Minibinder substitutions against Hcp

The target is Hcp, the protein that forms the tube of the bacterial type VI secretion system. The site covers a stretch of its beta sheet, including an exposed strand edge, and the nearby N-terminus.

Target sequence: MAVDMFLQIEGIAGDSTDSKHAKWIEILSYTHSIVQSSGGAASAQGTHAGGRADFSDFSLVKRLDSSSPTLIKFVCDAKPIPTITFELCRAMGEKTCFMKYILVDSIISSYRPSGHSQGEDMVPLEELSFRFGDIKFEYTPTDPRSGGKSGPAIKSGWSTIENKPL

Starting binder, 72 residues: SRARLRLLRALARRHLRRLRREIARLPNGEPRYEVRNGVIVVTVRQGDRTSIHHIGVPGLDRDELRAAIRSS

A model of the two together, with the target as the first chain:
Amino acid sequence: MAVDMFLQIEGIAGDSTDSKHAKWIEILSYTHSIVQSSGGAASAQGTHAGGRADFSDFSLVKRLDSSSPTLIKFVCDAKPIPTITFELCRAMGEKTCFMKYILVDSIISSYRPSGHSQGEDMVPLEELSFRFGDIKFEYTPTDPRSGGKSGPAIKSGWSTIENKPL
Amino acid sequence: SRARLRLLRALARRHLRRLRREIARLPNGEPRYEVRNGVIVVTVRQGDRTSIHHIGVPGLDRDELRAAIRSS
Repeated sequence: MAVDMFLQIEGIAGDSTDSKHAKWIEILSYTHSIVQSSGGAASAQGTHAGGRADFSDFSLVKRLDSSSPTLIKFVCDAKPIPTITFELCRAMGEKTCFMKYILVDSIISSYRPSGHSQGEDMVPLEELSFRFGDIKFEYTPTDPRSGGKSGPAIKSGWSTIENKPL
Repeated sequence: SRARLRLLRALARRHLRRLRREIARLPNGEPRYEVRNGVIVVTVRQGDRTSIHHIGVPGLDRDELRAAIRSS
């Protein structure tokens, strides 16, 4: 199964020529982490009981493209970005976008031109990360045979500022 | 393409190596690796603390992601 990831940052155009993602930014990989304290005795003693979810910045690797100069400027200016959208889509067939991340009220927290991931890879790559206020998730189930939608989207989200569900 | 796949495999291994180094610094960290919905999910338990790490490399299928886990 071939999967593509496309990134849309309000105000920033990339080089995608995909029919559903024209001028989006093509992404090679991403990472993010969630840390959950299970609500052990220490966290409950003087306050309301409950665990905390701490999110890492959302990090990406992409090739140098038309978006790169503007991304650098946004980092330098700490420019607020209302909405950042990442979509994971099947590359063939119905090209269903089966996973979507939406980062709300974000900044670009780091930009790093990165060298080759292994040995003699000469492709100019860039790493960037986003710090966000809210994160939303949408998963669309797909039929493994056709790759088409097999059910309604399943949605959830979290406010990192308020430490609660959206 | 074949060059693109080599790049994507290398990225997956790089992300995993970085995460393993972070886990190695955790006293009594207990990692569990799996592939769910085309994404590498690593759950690390450390006492009453749990961290969940997602590593996505769009363009690699389930077998490629599992291979990266084994080889990193």

All structures and binding changes here come from computational prediction, and none is measured in the lab.

At the start, the binder's third strand pairs with the target's edge: binder Thr50, Ile52, His54 and Gly56 form backbone hydrogen bonds with target Gln36, Ile34, His32 and Tyr30. The binder's first helix lays Leu7, Leu8 and Leu11 over a hydrophobic patch of target Leu28, Val61 and Leu125. Each mutant is made from the best binder so far, called the template, and compared with it.

Arg49Lys/His54Pro on the binder: predicted binding is far down against the template. Position 49 shifts its packing from target Val35 to Ser37. Binder Pro54 still rests on target His32 but loses both the backbone and side-chain hydrogen bonds that histidine makes there. Proline has no amide hydrogen to donate, so broken strand pairing is the likelier cause. The template stays.

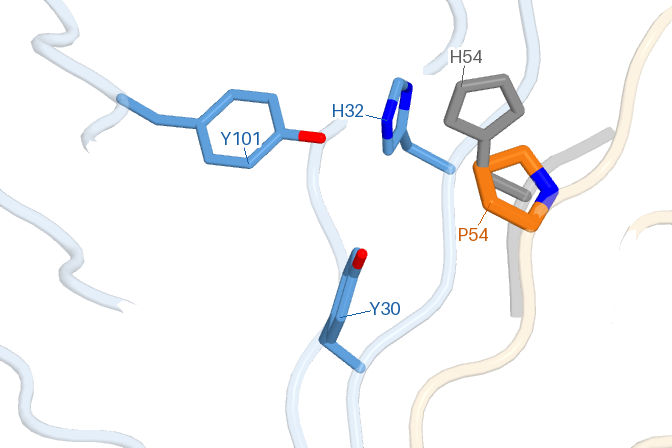
His54Pro near target Tyr30, His32 and Tyr101, with the old side chain gray, the new one orange and target residues blue. Each close-up shows one of several predicted models, with close polar atoms joined by dashes; the discussion ignores those that don't recur across predictions.

The Arg4Met/Arg13Met mutant shows no predicted gain or loss and is set aside. Methionine at binder position 4 removes a positive charge from beside target Arg63, but only grazes that residue and Leu28. Position 13, also on the helix, has no lasting contact either way. The apparent charge repulsion seems to cost little.

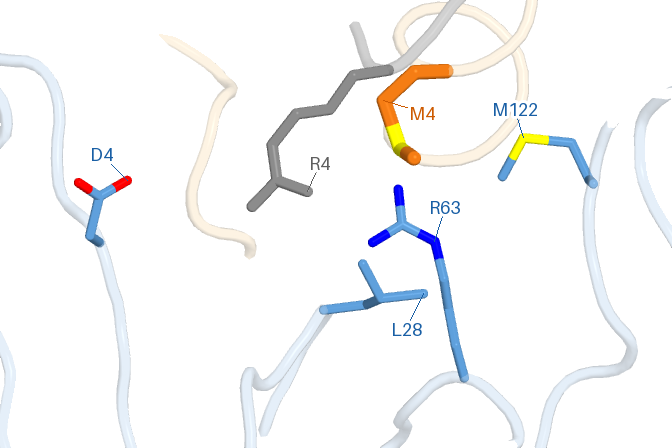
Arg4Met with target Asp4, Leu28, Arg63 and Met122.

The likely effect of Ala10Gln/Arg17Asn is that binding gets neither stronger nor weaker. Neither helix position holds a stable contact beforehand. Binder Gln10 now packs and hydrogen bonds with target Gln118, binder Arg6 gains a salt bridge to target Glu120, and Asn17 stays free. The new polar contacts may only repay the cost of shedding water. Neither substitution is kept.

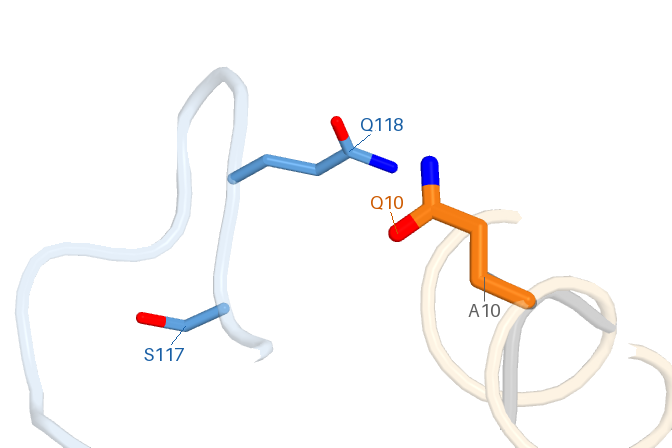
Ala10Gln with target Ser117 and Gln118.

Leu8Ile/His53Val, placed in the template, shifts predicted binding unfavorably and is dropped. On the helix, Ile8 loses leucine's contact with target Leu28. On the strand, Val53 still touches target Ser33 but its side chain cannot hydrogen bond to it, and binder Ser51 comes away from target Val35. Either substitution could be responsible.

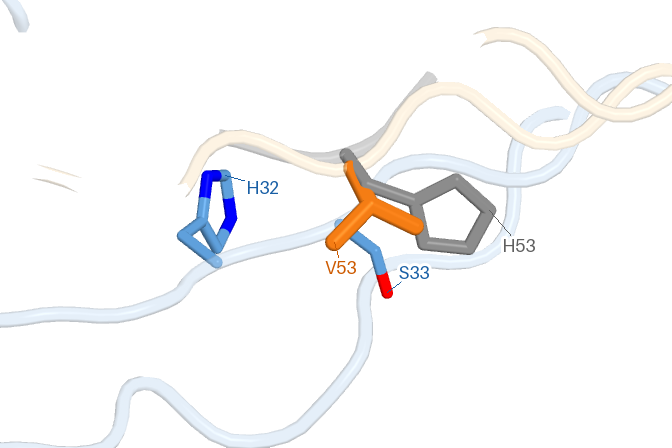
His53Val with target His32 and Ser33.

Per the model, Ser51Ala/Asp61Glu probably enhances recognition of the target, and this mutant becomes the template. Serine at strand position 51 sits against target Val35, whereas alanine only brushes Ile34 and Val35. Loop position 61 skims target Met1 before and after. Losing a hydroxyl beside hydrophobic side chains might help, but the contacts do not explain the gain.

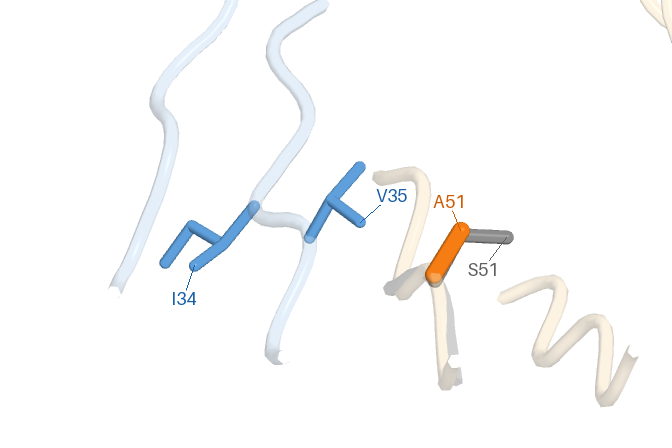
Ser51Ala with target Ile34 and Val35.

The Arg49Pro/Pro58Ala change is predicted to help binding. Binder Pro49 lies against target Ser37 instead of Val35. In the loop, Ala58 trades proline's contacts with target Val3 and Met5 for packing and a backbone hydrogen bond with Leu28. Restoring an amide hydrogen plausibly extends the strand pairing, though neither substitution is tested alone. Elsewhere, binder Asn37 meets target Phe98, binder His54 meets target Tyr30, and binder Gly59 recovers its starting backbone bond to target Val3, while binder Asp48 loses its backbone pairing with target Ser38. Both substitutions join the template.

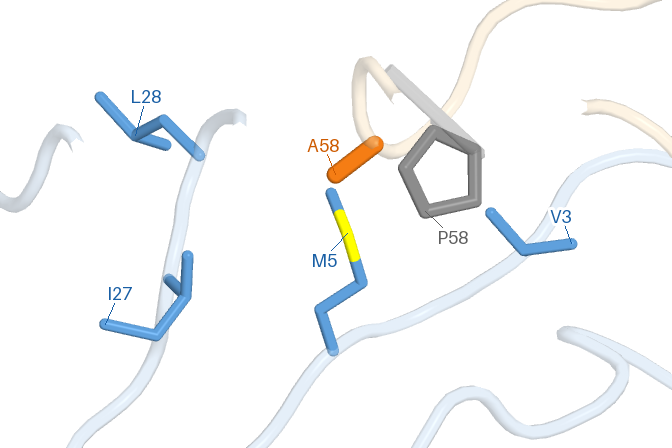
Pro58Ala, with the old binder laid onto the new pose, beside target Val3, Met5, Ile27 and Leu28.

Gly29Pro/Glu61Asp on the binder: computed binding is flat, so the template stays. Loop position 29 makes no persistent contact in either form. In the current template, Glu61 packs against target Met1 and Ala2 and hydrogen bonds to the Ala2 backbone. The shorter aspartate hardly reaches them, while binder Val39 picks up target Tyr30. The hold of Glu61 on the N-terminus appears dispensable.

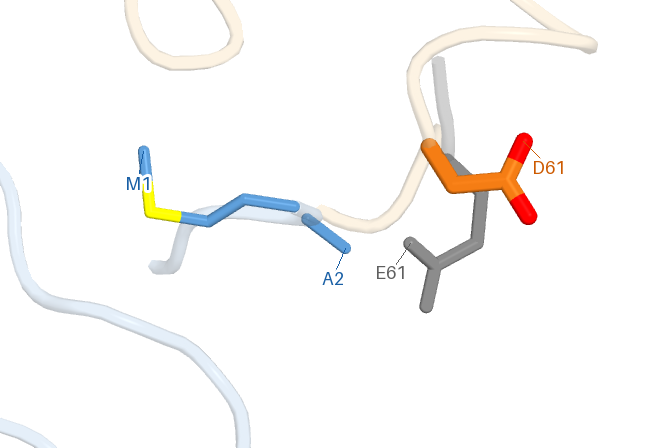
Glu61Asp with target Met1 and Ala2.

The Leu11Phe/Ala58Leu mutant is one to drop, as it is predicted to bind far worse. In the template, binder Leu11 fits against target Leu28 and Val61, and Ala58 also adjoins Leu28. The mutant cannot be placed reliably on the target, so its contacts are unknown. Crowding around Leu28 by either larger side chain is a reasonable guess.

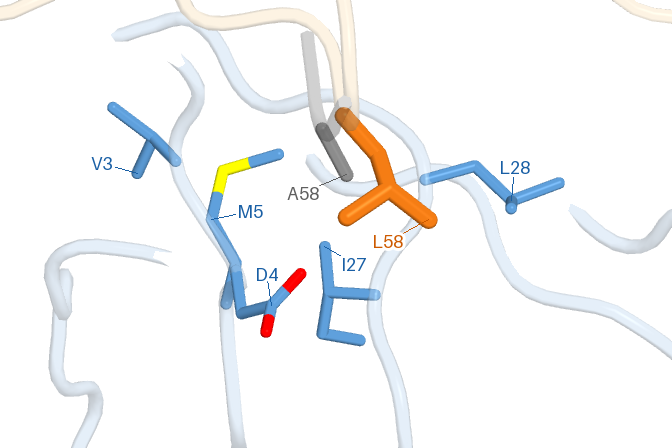
Ala58Leu with target Val3, Asp4, Met5, Ile27 and Leu28.

The expected effect of His53Gln/Glu61Phe is that binding gets much weaker, and the pair is discarded. Binder Gln53 keeps contact with target Ser33 but lacks histidine's hydrogen bond. Binder Phe61 lies on target Met1 and Ala2 without glutamate's bond to the backbone. Both replacements of His53 accompany a decline, which suggests that histidine suits this spot, although each comes with a second substitution.

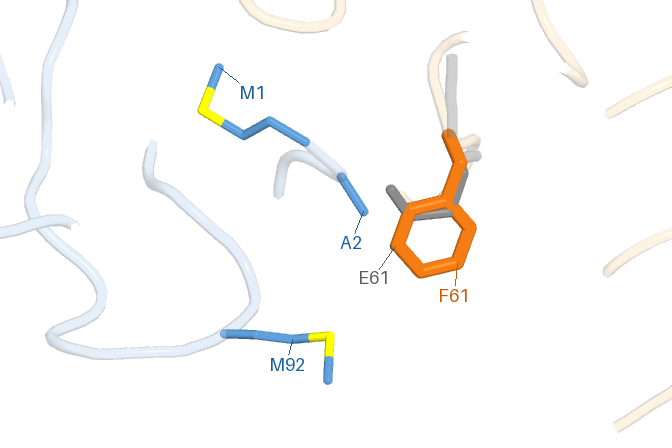
Glu61Phe with target Met1, Ala2 and Met92.

Ile52Ala/Glu61Asp, placed in the template, leaves modelled binding where it was and is not adopted. Binder Ala52 preserves the backbone hydrogen bonding to target Ile34, and Asp61 again loosens contact with target Met1 and Ala2. Position 52 seems to contribute mainly through its backbone, which trimming the side chain leaves available.

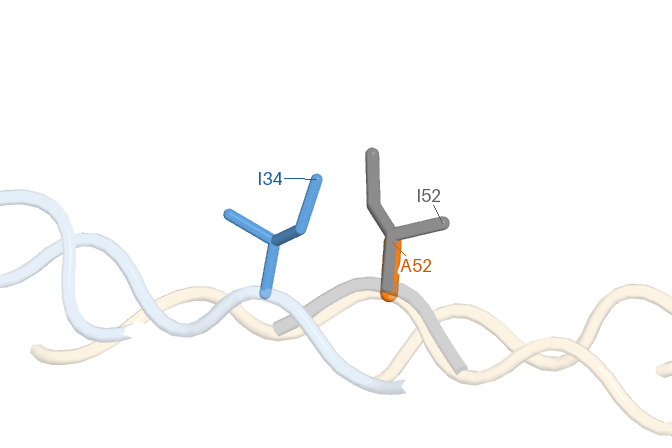
Ile52Ala with target Ile34.

Per the model, Ala51Ile/His54Trp probably leaves recognition of the target intact, with no gain to carry forward. Binder Ile51 packs against target Val35, as alanine now does in the template. Trp54 keeps the backbone bond to target His32 and the contact with Tyr30, and spreads onto Ser33 and Ile34. Binder Val39 and Asp48 gain contacts with target Tyr30 and Ser38, respectively, but binder His53 loses its hydrogen bond to target Ser33 and Glu61 its packing against target Ala2. Gains and losses may cancel, or that hydrogen bond may matter little by itself.

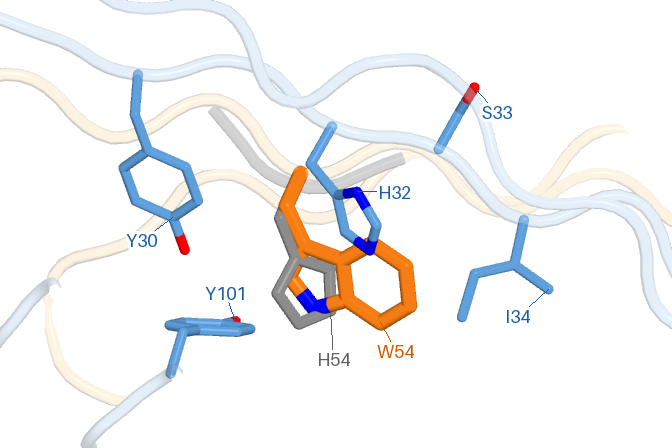
His54Trp with target Tyr30, His32, Ser33, Ile34 and Tyr101.

The Arg14Lys/Ala51Ile change is neutral for predicted binding, and the template stands. Arg14 on the template's helix forms a salt bridge with target Glu127, which lysine does not maintain. Ile51 retains the contact with target Val35, and binder Asp48 gains a hydrogen bond to the backbone of target Ser38. The lost bridge may be expendable because binder Arg18 also pairs with Glu127.

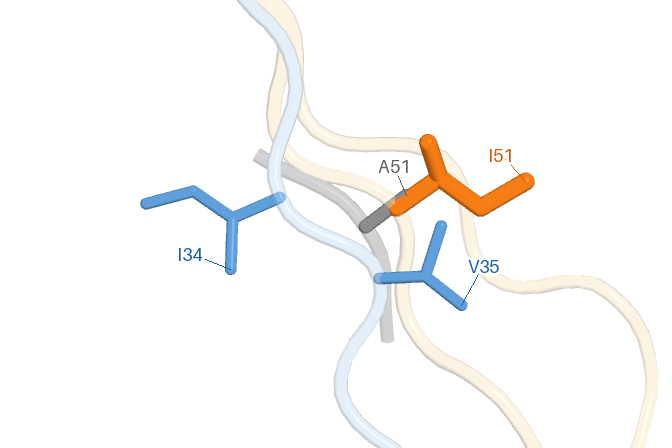
Ala51Ile with target Ile34 and Val35.

His54Glu/Glu61Asp on the binder: predicted binding is level with the template, which is retained. Glu54 keeps the packing against target Tyr30 and the backbone bond to His32, and adds hydrogen bonds to target Tyr30 and Tyr101. Asp61 draws back from the target's N-terminus, and binder Val39 meets Tyr30. Histidine, tryptophan and glutamate all preserve the pairing at position 54 that proline breaks, so the backbone is probably what counts there.

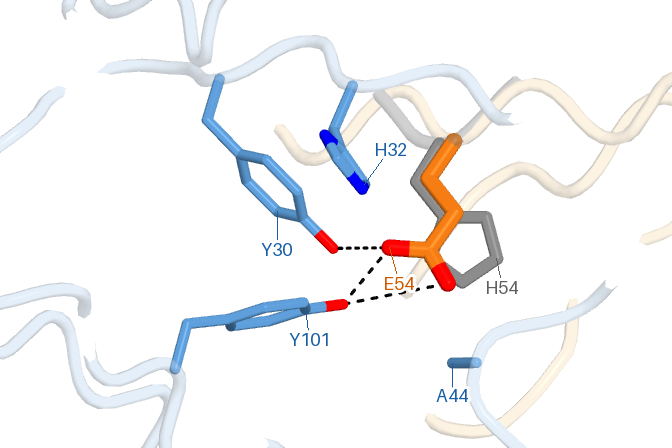
His54Glu with target Tyr30, His32, Ala44 and Tyr101.

The Ala3Arg/Leu60Ile mutant is computed to bind worse and is dropped. Helix position 3 swaps a glancing contact with target Asp121 for one with Met122. Loop position 60 grazes target Ala2 beforehand, and Met1 and Ala2 afterward. These faint contacts do not account for the decline.

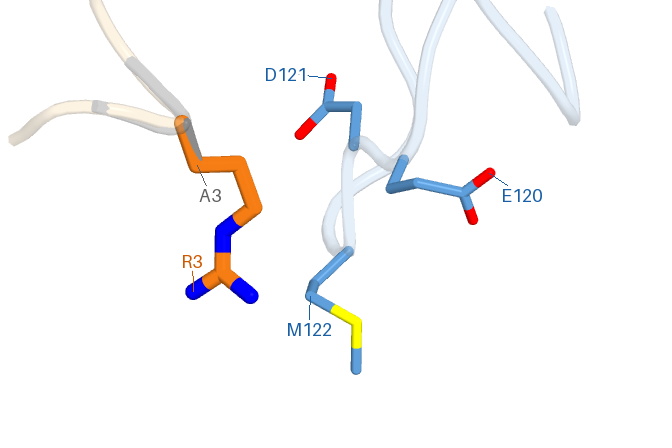
Ala3Arg with target Glu120, Asp121 and Met122.

The predicted effect of Leu7Arg/Leu11Phe is that binding gets far weaker, so neither is kept. The template's Leu7 covers target Leu125, and its Leu11 covers target Leu28 and Val61. No dependable bound arrangement emerges for the mutant. A charge on this hydrophobic patch, a bulky ring, or both could unseat the helix. Phe11 occurs in both mutants that lose a reliable pose, which makes it suspect without isolating it.

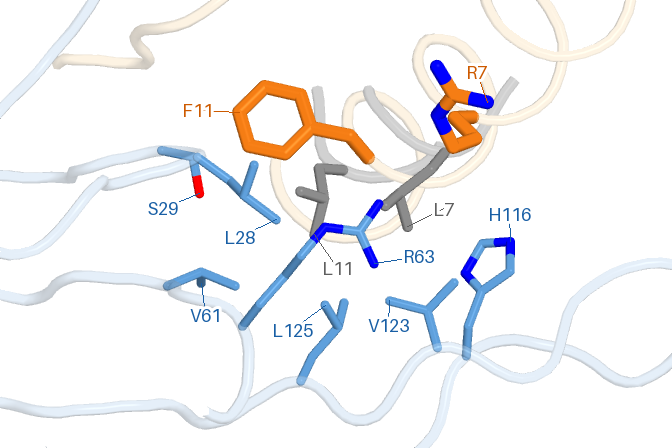
Leu11Phe and Leu7Arg, laid onto the earlier design's pose, with target Leu28, Ser29, Val61, Arg63, His116, Val123 and Leu125.

Ala51Ile/Ala58Trp, placed in the template, shifts computed binding unfavorably and is rejected. Ile51 still meets target Val35. Trp58 retains the packing and backbone bond with target Leu28 and adds packing and a hydrogen bond with Asp4. Binder Ala3, Asn37 and Asp48 gain contacts with target Glu120, Met1 and Ser38, respectively, while binder His53 loses its hydrogen bond to target Ser33. Since Ile51 appears in two neutral mutants, tryptophan is the likelier burden, perhaps because its bulk disturbs the neighboring strand.

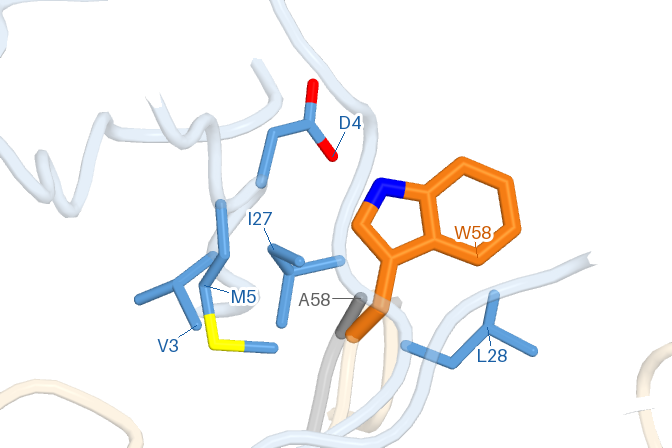
Ala58Trp with target Val3, Asp4, Met5, Ile27 and Leu28.

The best design overall carries Arg49Pro/Ser51Ala/Pro58Ala/Asp61Glu. It is predicted to bind far better than the start, and its interface is modelled with confidence.

Final sequence: SRARLRLLRALARRHLRRLRREIARLPNGEPRYEVRNGVIVVTVRQGDPTAIHHIGVAGLERDELRAAIRSS

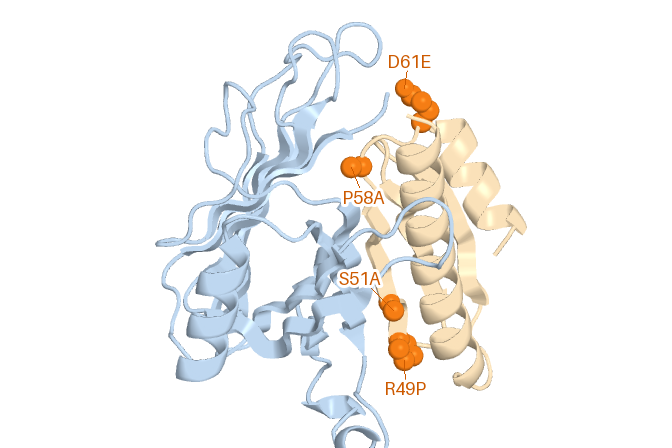
The final complex, with the target pale blue, the binder pale orange and the side chains that differ from the start as orange spheres.

The predictions favor a binder that pairs its backbone along the Hcp edge from Gln36 to Leu28, through binder positions 50, 52, 54, 56 and 58. Side chains can vary at 52 and 54 while that pairing survives, and alanine or isoleucine serves at 51. Small alanine is favored at 58, and proline is accommodated at 49, just ahead of the paired stretch. They also favor leucines at binder positions 7, 8 and 11 over the target's hydrophobic patch, histidine at 53 beside target Ser33, and either acidic residue at 61. Binder His15 and Arg18 supply polar contacts to target Ser29 and Glu127, though neither is varied.

Because the substitutions come in pairs, the things to avoid are inferences: proline at 54, bulky residues at 11 or 58, a charge at 7, and replacement of His53. Extra peripheral contacts bring no dependable predicted gain, so continuous strand pairing and a well-fitted leucine face come first.